# How a nanobody reads a two-helix groove on a bacterial transcriptional regulator

The target is a transcriptional regulator from Bradyrhizobium, possibly only one domain of it. The binder is a nanobody, and both chains are numbered sequentially from the first residue shown.

Target sequence: MLAQRLSRNLTDEERMIAYIEAAGASGIAAYEIANKGKIARDRVAVIGEMFENMGMIRSALVRTSDRGRKGTRYFMSKYGEPMIGEGGRLIPA

Starting nanobody: QVQLVESVGGLVQPGDSLRLSCAASGPTSDIALMAWFRQVPGKEREFVSHIIFGRYTRYADSVEGRFTISRDSAKRTVYLQMNTLAPEDTAAYYCAAVRRGNLFRYLNGEADSWGQGTLVTVSS

The two are predicted to dock like this:
Amino acid sequence: MLAQRLSRNLTDEERMIAYIEAAGASGIAAYEIANKGKIARDRVAVIGEMFENMGMIRSALVRTSDRGRKGTRYFMSKYGEPMIGEGGRLIPA
Amino acid sequence: QVQLVESVGGLVQPGDSLRLSCAASGPTSDIALMAWFRQVPGKEREFVSHIIFGRYTRYADSVEGRFTISRDSAKRTVYLQMNTLAPEDTAAYYCAAVRRGNLFRYLNGEADSWGQGTLVTVSS
Repeated sequence: MLAQRLSRNLTDEERMIAYIEAAGASGIAAYEIANKGKIARDRVAVIGEMFENMGMIRSALVRTSDRGRKGTRYFMSKYGEPMIGEGGRLIPA
Repeated sequence: QVQLVESVGGLVQPGDSLRLSCAASGPTSDIALMAWFRQVPGKEREFVSHIIFGRYTRYADSVEGRFTISRDSAKRTVYLQMNTLAPEDTAAYYCAAVRRGNLFRYLNGEADSWGQGTLVTVSS
């Protein structure tokens, strides 16, 4: 029983929500999920939008470097709305 | 195909509690989401609560803090604990199930299986 359950293939959705949950209050960027899960970037975006519409997660555009583009970052809803500073960077809680 | 059977509802007074159950049978290992909806005669069916992957819950604003959705350890039965019931909670309550891979259909108001519905009446 346990070995069969542990060997069951997880869907992209199941893996993605697990990554977001494990990331805690800091959240996890879409590109990190794509890399970790080997999930196409477009599919991460589609699943992320679905999860947000279901109230499971929140998303925000967050700048990762001073001159870098903003990228989508996901947070479990239980942490509330993420706070983004004037420079587009995540403000620690 | 997954079959869903709700428990018998009831007639209760304002302030009472009532617990509904929904037992699933058939290929239940493929269920990703279970939900409760309710319908007042003459009105559209409305969302009450859902539980996704057995863990992630959401509630309609009108019931948050009063109702709790949960499941048993085998994920074959979902419950709706309804506390502090008011006349506005009077409705037919339906459980629904959505299979893995069909979650996008749920966003459009669809489900793979629906229960027959059970009436909850809160007297005024």

The site lies between two target helices. One offers Glu13, Glu14, Ile17 and Glu21; the other offers Val46, Met50 and Met54. Met56, in a loop, and Met76, in a strand, add more greasy surface. So the site is largely hydrophobic, with acidic residues along one side.

In the starting design, the nanobody's CDR2 spans both features. Phe53 sits against Glu13, Glu14, Ile17 and Met56, Arg55 forms a salt bridge with Glu21, and Tyr56 hydrogen-bonds to Glu21 while touching Ile17, Met56 and Met76. From CDR3, Arg100 pairs with Glu14, while Leu103, Phe104, Tyr106 and Leu107 cover the methionine-rich helix.

Structures and outcomes alike come from computation, not measurement, and real binding may differ. Each candidate below is compared with the baseline, meaning the best design up to that point.

## The methionine helix, seen from CDR1 and CDR3

Problem: Do Leu33→His in CDR1 and Leu103→Arg in CDR3 together weaken or strengthen binding to the target?

Solution: Weakens, according to the model, so the baseline stays. Leu103 had rested on Met50 and Met54, with Leu33 just reaching Met54. The model cannot place the variant reliably, so its new contacts are unreadable. A likely reason is that two polar side chains, one of them charged, suit the methionines less well than leucine does.

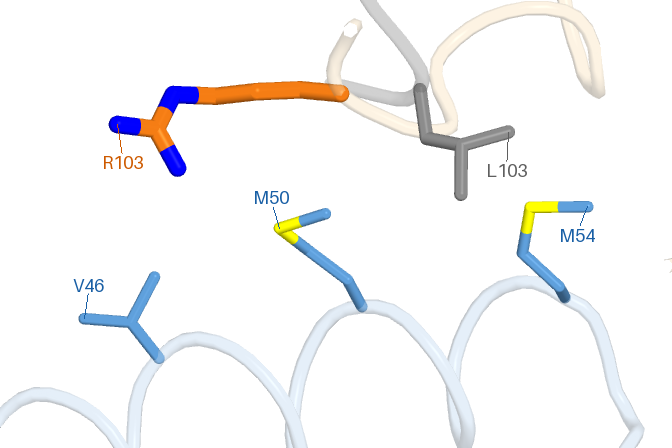
Leu103→Arg, with the old side chain in gray, the new one in orange and target residues Val46, Met50 and Met54 in blue. In every panel, a dashed line is a polar contact in that particular model; some don't hold up in repeat predictions, and the text doesn't count them.

Problem: Does pairing Arg58→Phe in CDR2 with Tyr106→Phe in CDR3 improve binding to the target?

Solution: Yes, the prediction favors it, and both mutations join the baseline. Arg58 had lain along Met54; Phe58 sits against Gly55 instead. Phe106 keeps the Met54 contact that Tyr106 made. Some neighboring CDR2 contacts with Met54 and Met56 disappear, so the gain isn't a matter of more contact everywhere. Perhaps swapping polar groups for plain aromatic rings suits this greasy edge, though the two effects can't be separated.

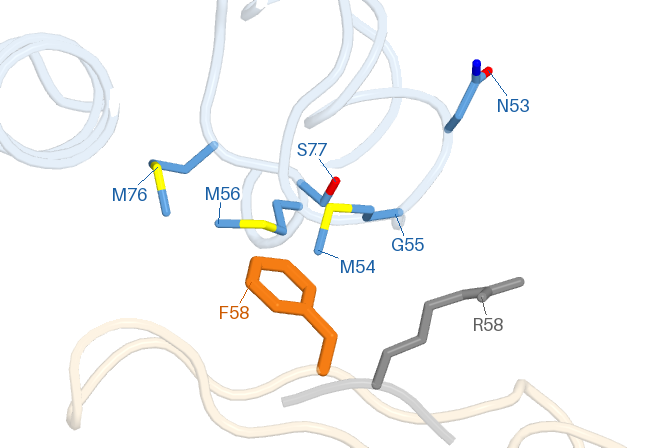
Arg58→Phe beside target residues Met54, Gly55 and Met56.

## The Phe53 pocket and its charged neighbors

Problem: Is binding to the target worse or better with Phe53→Ile, Phe58→Tyr and Leu107→Gly combined?

Solution: Worse, and by a large predicted margin; none is kept. Phe53 in CDR2 had filled a pocket lined by Glu13, Glu14, Ile17 and Phe51, and Leu107 in CDR3 had covered Met50, Asn53 and Met54. No trustworthy placement emerges for the variant. Losing the aromatic ring at 53 and the whole side chain at 107 may both hurt, but the candidate doesn't apportion blame.

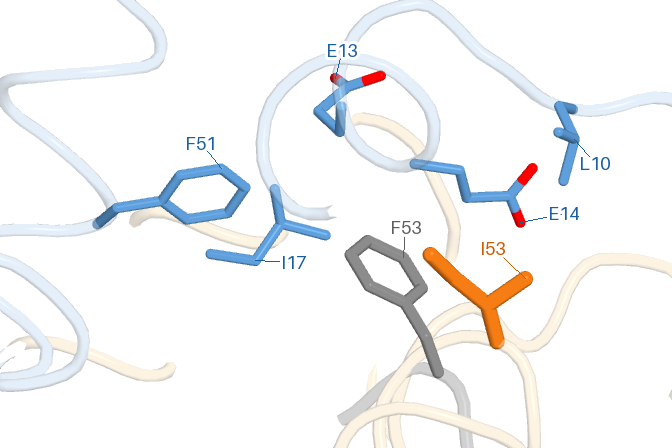
Phe53→Ile near target residues Glu13, Glu14, Ile17 and Phe51.

Problem: For the variant with Phe58→Asn and Leu103→Asp, indicate the direction of any change in binding to the target.

Solution: Downward: binding is expected to deteriorate, and the baseline holds. Asn58 gives up the Gly55 contact, although its side chain gains a hydrogen bond to the backbone of Met54. Asp103 still touches Met50 but now lies close to Glu13. Two negative charges near each other should repel, which offers a plausible cost.

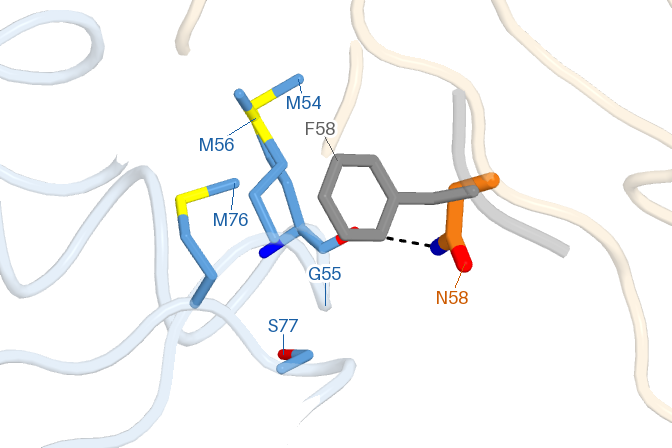
Phe58→Asn near target residues Met54, Gly55 and Met56.

Problem: Do the CDR2 mutations Phe53→Thr and Tyr56→Ala weaken or strengthen binding to the target?

Solution: They weaken it greatly in the prediction, so both are dropped. Phe53 had occupied its pocket, and Tyr56 had combined contact with Ile17 and a hydrogen bond to Glu21. The variant has no dependable pose. Both replacements are much smaller than the aromatic residues they remove, so lost surface contact is a reasonable inference.

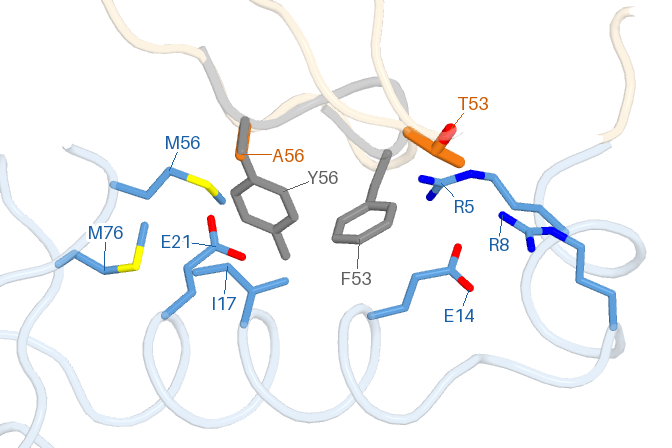
Phe53→Thr and Tyr56→Ala laid onto the earlier design's pose, with target residues Glu14, Ile17, Glu21 and Met56.

Problem: Does combining Ile52→Phe and Arg55→Ile in CDR2 with Arg100→Ile in CDR3 improve binding to the target?

Solution: No, the model makes binding far worse, and the baseline is unchanged. Arg55 had paired with Glu21 and Arg100 with Glu14, while Ile52 touched Met56. Isoleucine has no charge, so neither salt bridge can form; that probably matters, though the larger Phe52 may contribute too. The variant's own pose is too uncertain to show which.

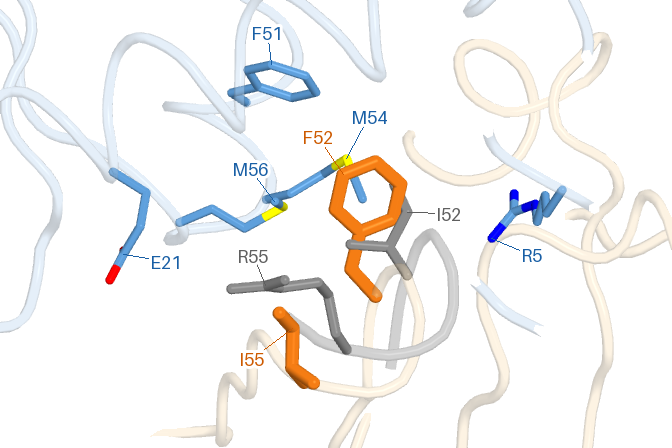
Ile52→Phe and Arg55→Ile near target residues Glu21, Met54 and Met56.

## The turn at Gly55 and the surfaces beside it

Problem: Is binding to the target worse or better with Phe58→Val alone?

Solution: Better, by prediction, and Val58 is carried forward. This CDR2 residue keeps its contact with Gly55 and adds one with Met56, even though Phe106 loses its hold on Met54. As a single mutation, it earns the result by itself. A compact hydrophobic side chain may simply fit this turn more easily than a bulky ring.

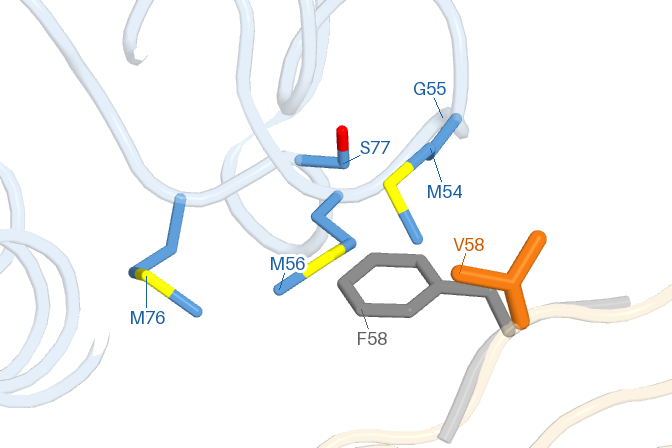
Phe58→Val beside target residues Gly55 and Met56.

Problem: For the CDR2 variant His50→Met, Arg55→Asn and Tyr56→Trp, indicate the direction of any change in binding to the target.

Solution: Downward: predicted binding deteriorates, and the baseline remains. Met50 reaches both Met54 and Met56, and Trp56 keeps the Glu21 hydrogen bond while trading Met76 for Ala18. Asn55, however, has no steady partner where Arg55 had a salt bridge. Losing that charge pairing is the clearest candidate explanation, although the mutations came together.

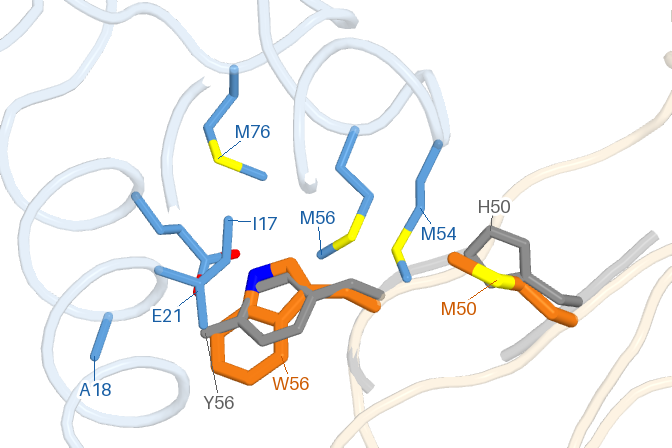
His50→Met and Tyr56→Trp near target residues Ile17, Ala18, Glu21, Met54 and Met56.

Problem: Do the CDR3 mutations Gly101→Asp and Leu107→Val weaken or strengthen binding to the target?

Solution: The model says they strengthen it, and both enter the baseline. The contacts don't readily explain why. Val107 keeps only Asn53 of the residues Leu107 had touched, and residue 101 has no steady target contact before or after. Elsewhere, Phe106 regains Met54, while Arg100 settles against Thr11 but close to the target's like-charged Arg8.

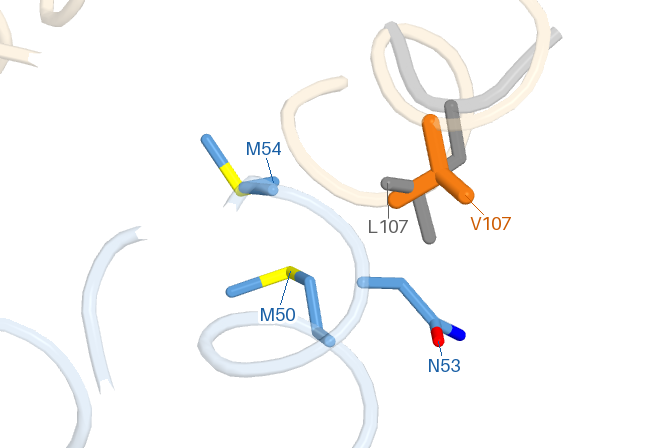
Leu107→Val near target residues Met50, Asn53 and Met54.

## The aromatic residues of CDR3 and CDR2

Problem: Does changing Phe104→Asn and Phe106→Leu in CDR3 improve binding to the target?

Solution: No, binding is predicted to get worse, so both phenylalanines stay. Phe104 had covered Val46 and Met50, but Asn104 only grazes Met50. Leu106 likewise keeps just a marginal touch on Met54. The likely cost is lost hydrophobic contact, especially with a small polar residue at 104.

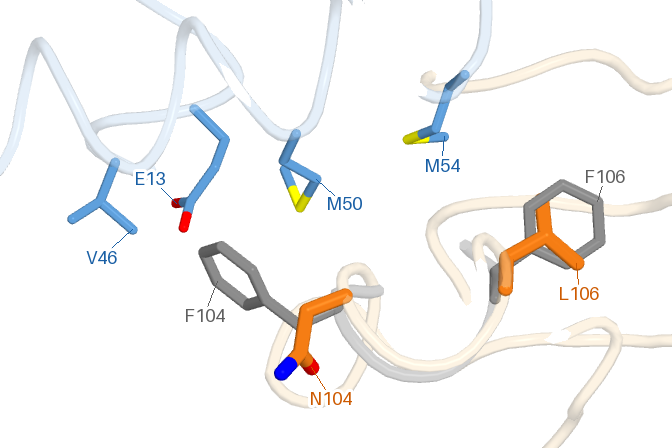
Phe104→Asn and Phe106→Leu near target residues Val46, Met50 and Met54.

Problem: Is binding to the target worse or better with Phe53→Gly in CDR2 and Phe106→Leu in CDR3?

Solution: Worse, with a large predicted drop, and the baseline is kept. Phe53 had been in its pocket against Glu13, Glu14, Ile17 and Phe51, and Phe106 had been on Met54. The variant's pose can't be trusted. Glycine has no side chain with which to fill the pocket, a probable contributor to the loss.

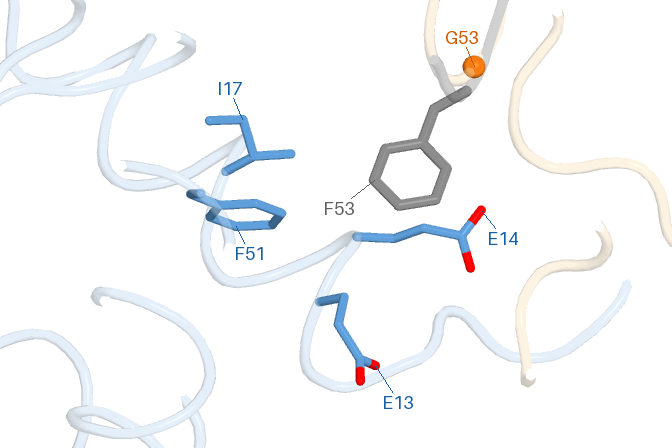
Phe53→Gly laid onto the earlier design's pose, with target residues Glu13, Glu14, Ile17 and Phe51.

Problem: For the CDR3 variant Phe104→Leu and Val107→Pro, indicate the direction of any change in binding to the target.

Solution: Downward: the model expects poorer binding, and neither mutation is adopted. Leu104 still meets Met50 but loses Val46. Pro107 holds Asn53 and even adds Met54, so contact at 107 doesn't account for the decline. The smaller, non-aromatic side chain at 104 is a possible reason.

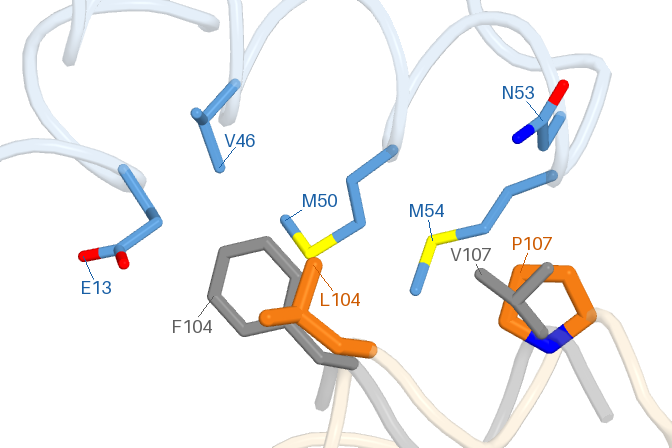
Phe104→Leu and Val107→Pro near target residues Val46, Met50, Asn53 and Met54.

Problem: Do Phe53→Leu and Tyr56→Asn, both in CDR2, weaken or strengthen binding to the target?

Solution: They weaken it severely in the prediction, leaving the baseline as it was. Phe53 had its usual pocket, and Tyr56 had touched Ile17 and Met76 while hydrogen-bonding to Glu21. No reliable pose shows what replaces those contacts. Both mutations remove an aromatic ring, which may be the shared problem, even though Leu53 is still hydrophobic.

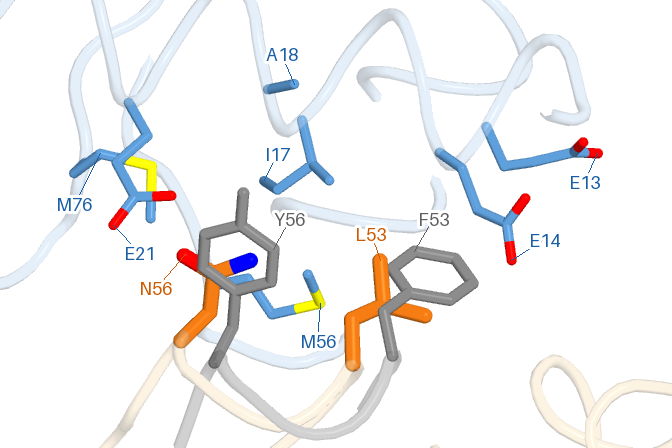
Phe53→Leu and Tyr56→Asn near target residues Glu13, Glu14, Ile17 and Glu21.

## Loop positions at and beyond the contact surface

Problem: Does Gly109→Pro in CDR3 improve binding to the target?

Solution: No, it makes predicted binding worse, and Gly109 stays for now. Neither residue has a steady target contact. The one recorded change is that Arg100 is no longer close to the target's Arg8, which ought to help if anything. The contacts therefore leave this result unexplained.

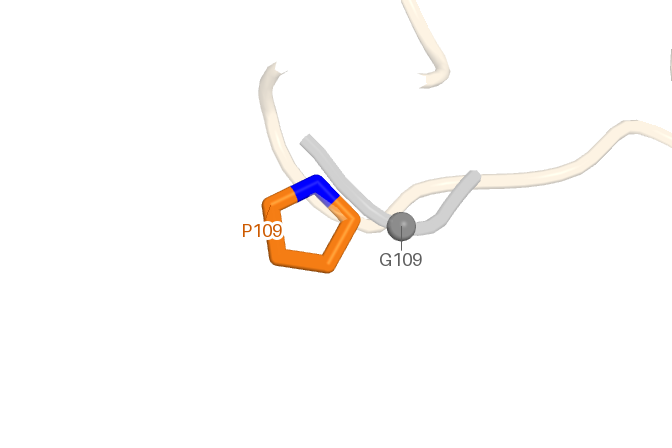
Gly109→Pro in CDR3, with no target residue close enough to be drawn.

Problem: Is binding to the target worse or better with Val58→Ile in CDR2 and Val107→Ala in CDR3?

Solution: Worse, the model suggests, so both valines remain. Ile58 touches the same Gly55 and Met56 as Val58. Ala107, by contrast, loses the contact with Asn53. Its shorter side chain may be the cost, but a subtle misfit from the larger Ile58 can't be excluded.

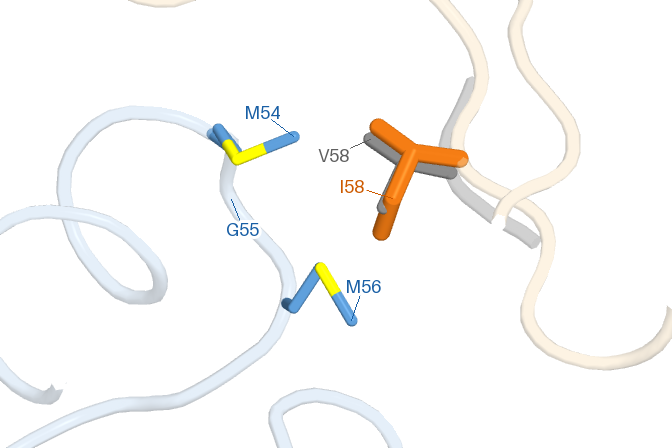
Val58→Ile near target residues Met54, Gly55 and Met56.

Problem: For the Asp30→Gly variant in CDR1, indicate the direction of any change in binding to the target.

Solution: No directional change is predicted, and the baseline keeps Asp30. Neither aspartate nor glycine makes a steady contact with the target, which fits a position that has little direct say in binding.

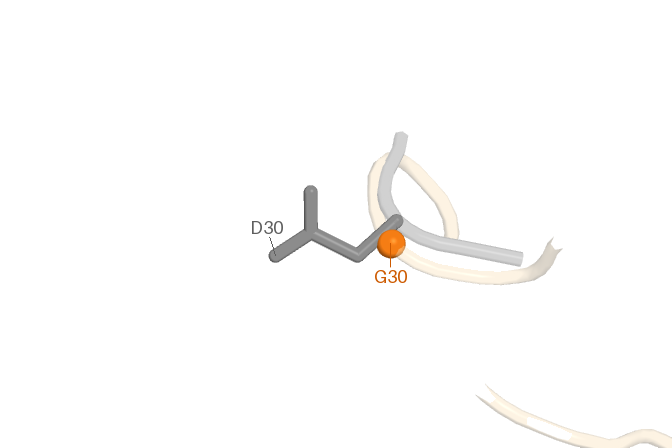
Asp30→Gly in CDR1, with no target residue close enough to be drawn.

Problem: Do the CDR3 mutations Arg100→Glu and Phe104→His weaken or strengthen binding to the target?

Solution: They weaken it greatly, by the model's estimate, and are not retained. Glu100 gains a hydrogen bond to Thr11 but lies close to Glu13 and Glu14, where repulsion is likely. His104 barely reaches Met50, whereas Phe104 covered Val46 as well. Either change could contribute.

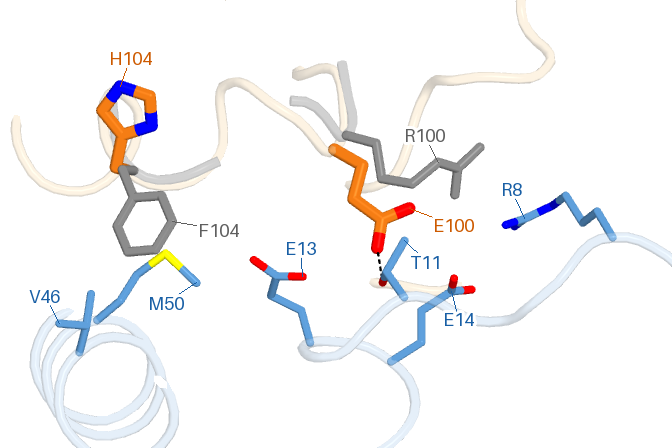
Arg100→Glu and Phe104→His near target residues Thr11, Glu13, Glu14, Val46 and Met50.

Problem: Does combining Ile52→Val in CDR2 with Gly109→Pro and Asp112→Tyr in CDR3 improve binding to the target?

Solution: Yes, binding is predicted to improve, and all three mutations are adopted. Val52 touches Met54 as well as Met56. Around it, the His50 side chain hydrogen-bonds to the backbone of Met54, Leu103 regains Met54 and Phe104 reaches Glu13, though Val107 loses Asn53. Residues 109 and 112 make no steady target contact. Pro109 fared worse alone, so its effect seems to depend on its companions, and the credit can't be divided.

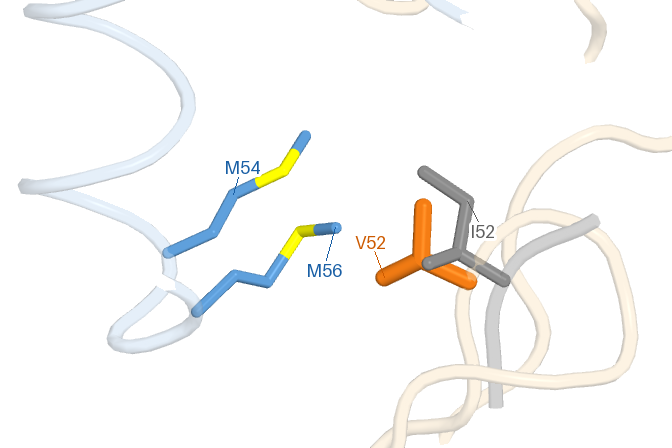
Ile52→Val near target residues Met54 and Met56.

## The assembled interface

This last candidate is the overall best, predicted to bind far better than the start. It carries Ile52→Val, Arg58→Val, Gly101→Asp, Tyr106→Phe, Leu107→Val, Gly109→Pro and Asp112→Tyr.

Final nanobody: QVQLVESVGGLVQPGDSLRLSCAASGPTSDIALMAWFRQVPGKEREFVSHIVFGRYTVYADSVEGRFTISRDSAKRTVYLQMNTLAPEDTAAYYCAAVRRDNLFRFVNPEAYSWGQGTLVTVSS

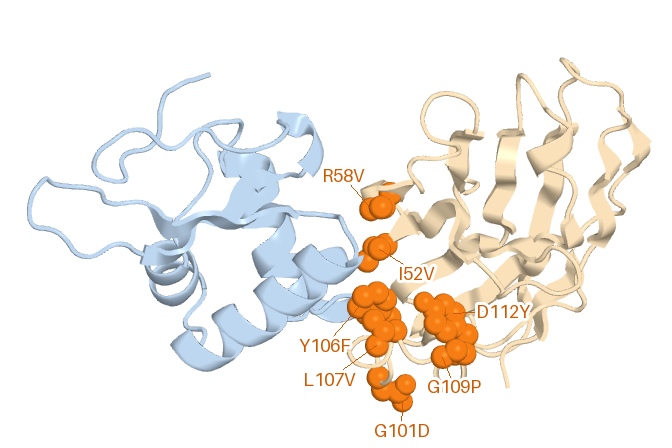
The whole final complex, with the target in pale blue, the binder in pale orange and the side chains that differ from the start as orange spheres.

## What this target wants from a binder

The predictions favor an aromatic anchor at binder position 53, against target residues Glu13, Glu14, Ile17 and Phe51. Isoleucine, threonine, glycine and leucine all appear in candidates that fall far behind, though never alone. Tyr56 is also worth keeping: it joins hydrophobic contact to a hydrogen bond with Glu21.

Positive charge suits the acidic side. In the final model, Arg55 pairs with Glu21 and Arg100 with Glu14. Candidates that neutralize Arg55, or neutralize or reverse Arg100, lose ground, again alongside other mutations.

The methionine helix favors hydrophobic side chains: Leu103, Phe104 and Phe106 in CDR3, with Val52 from CDR2. Polar or charged replacements at 103 and 104 are best avoided, and leucine looks no better than phenylalanine at 104 or 106. At 58, compact valine has the firmest support, since it beat phenylalanine as a lone mutation.

Positions without direct contact call for caution. Asp30→Gly is neutral, while Gly109→Pro falls behind alone yet belongs to the best combination. Such positions are better judged in context than by contacts alone.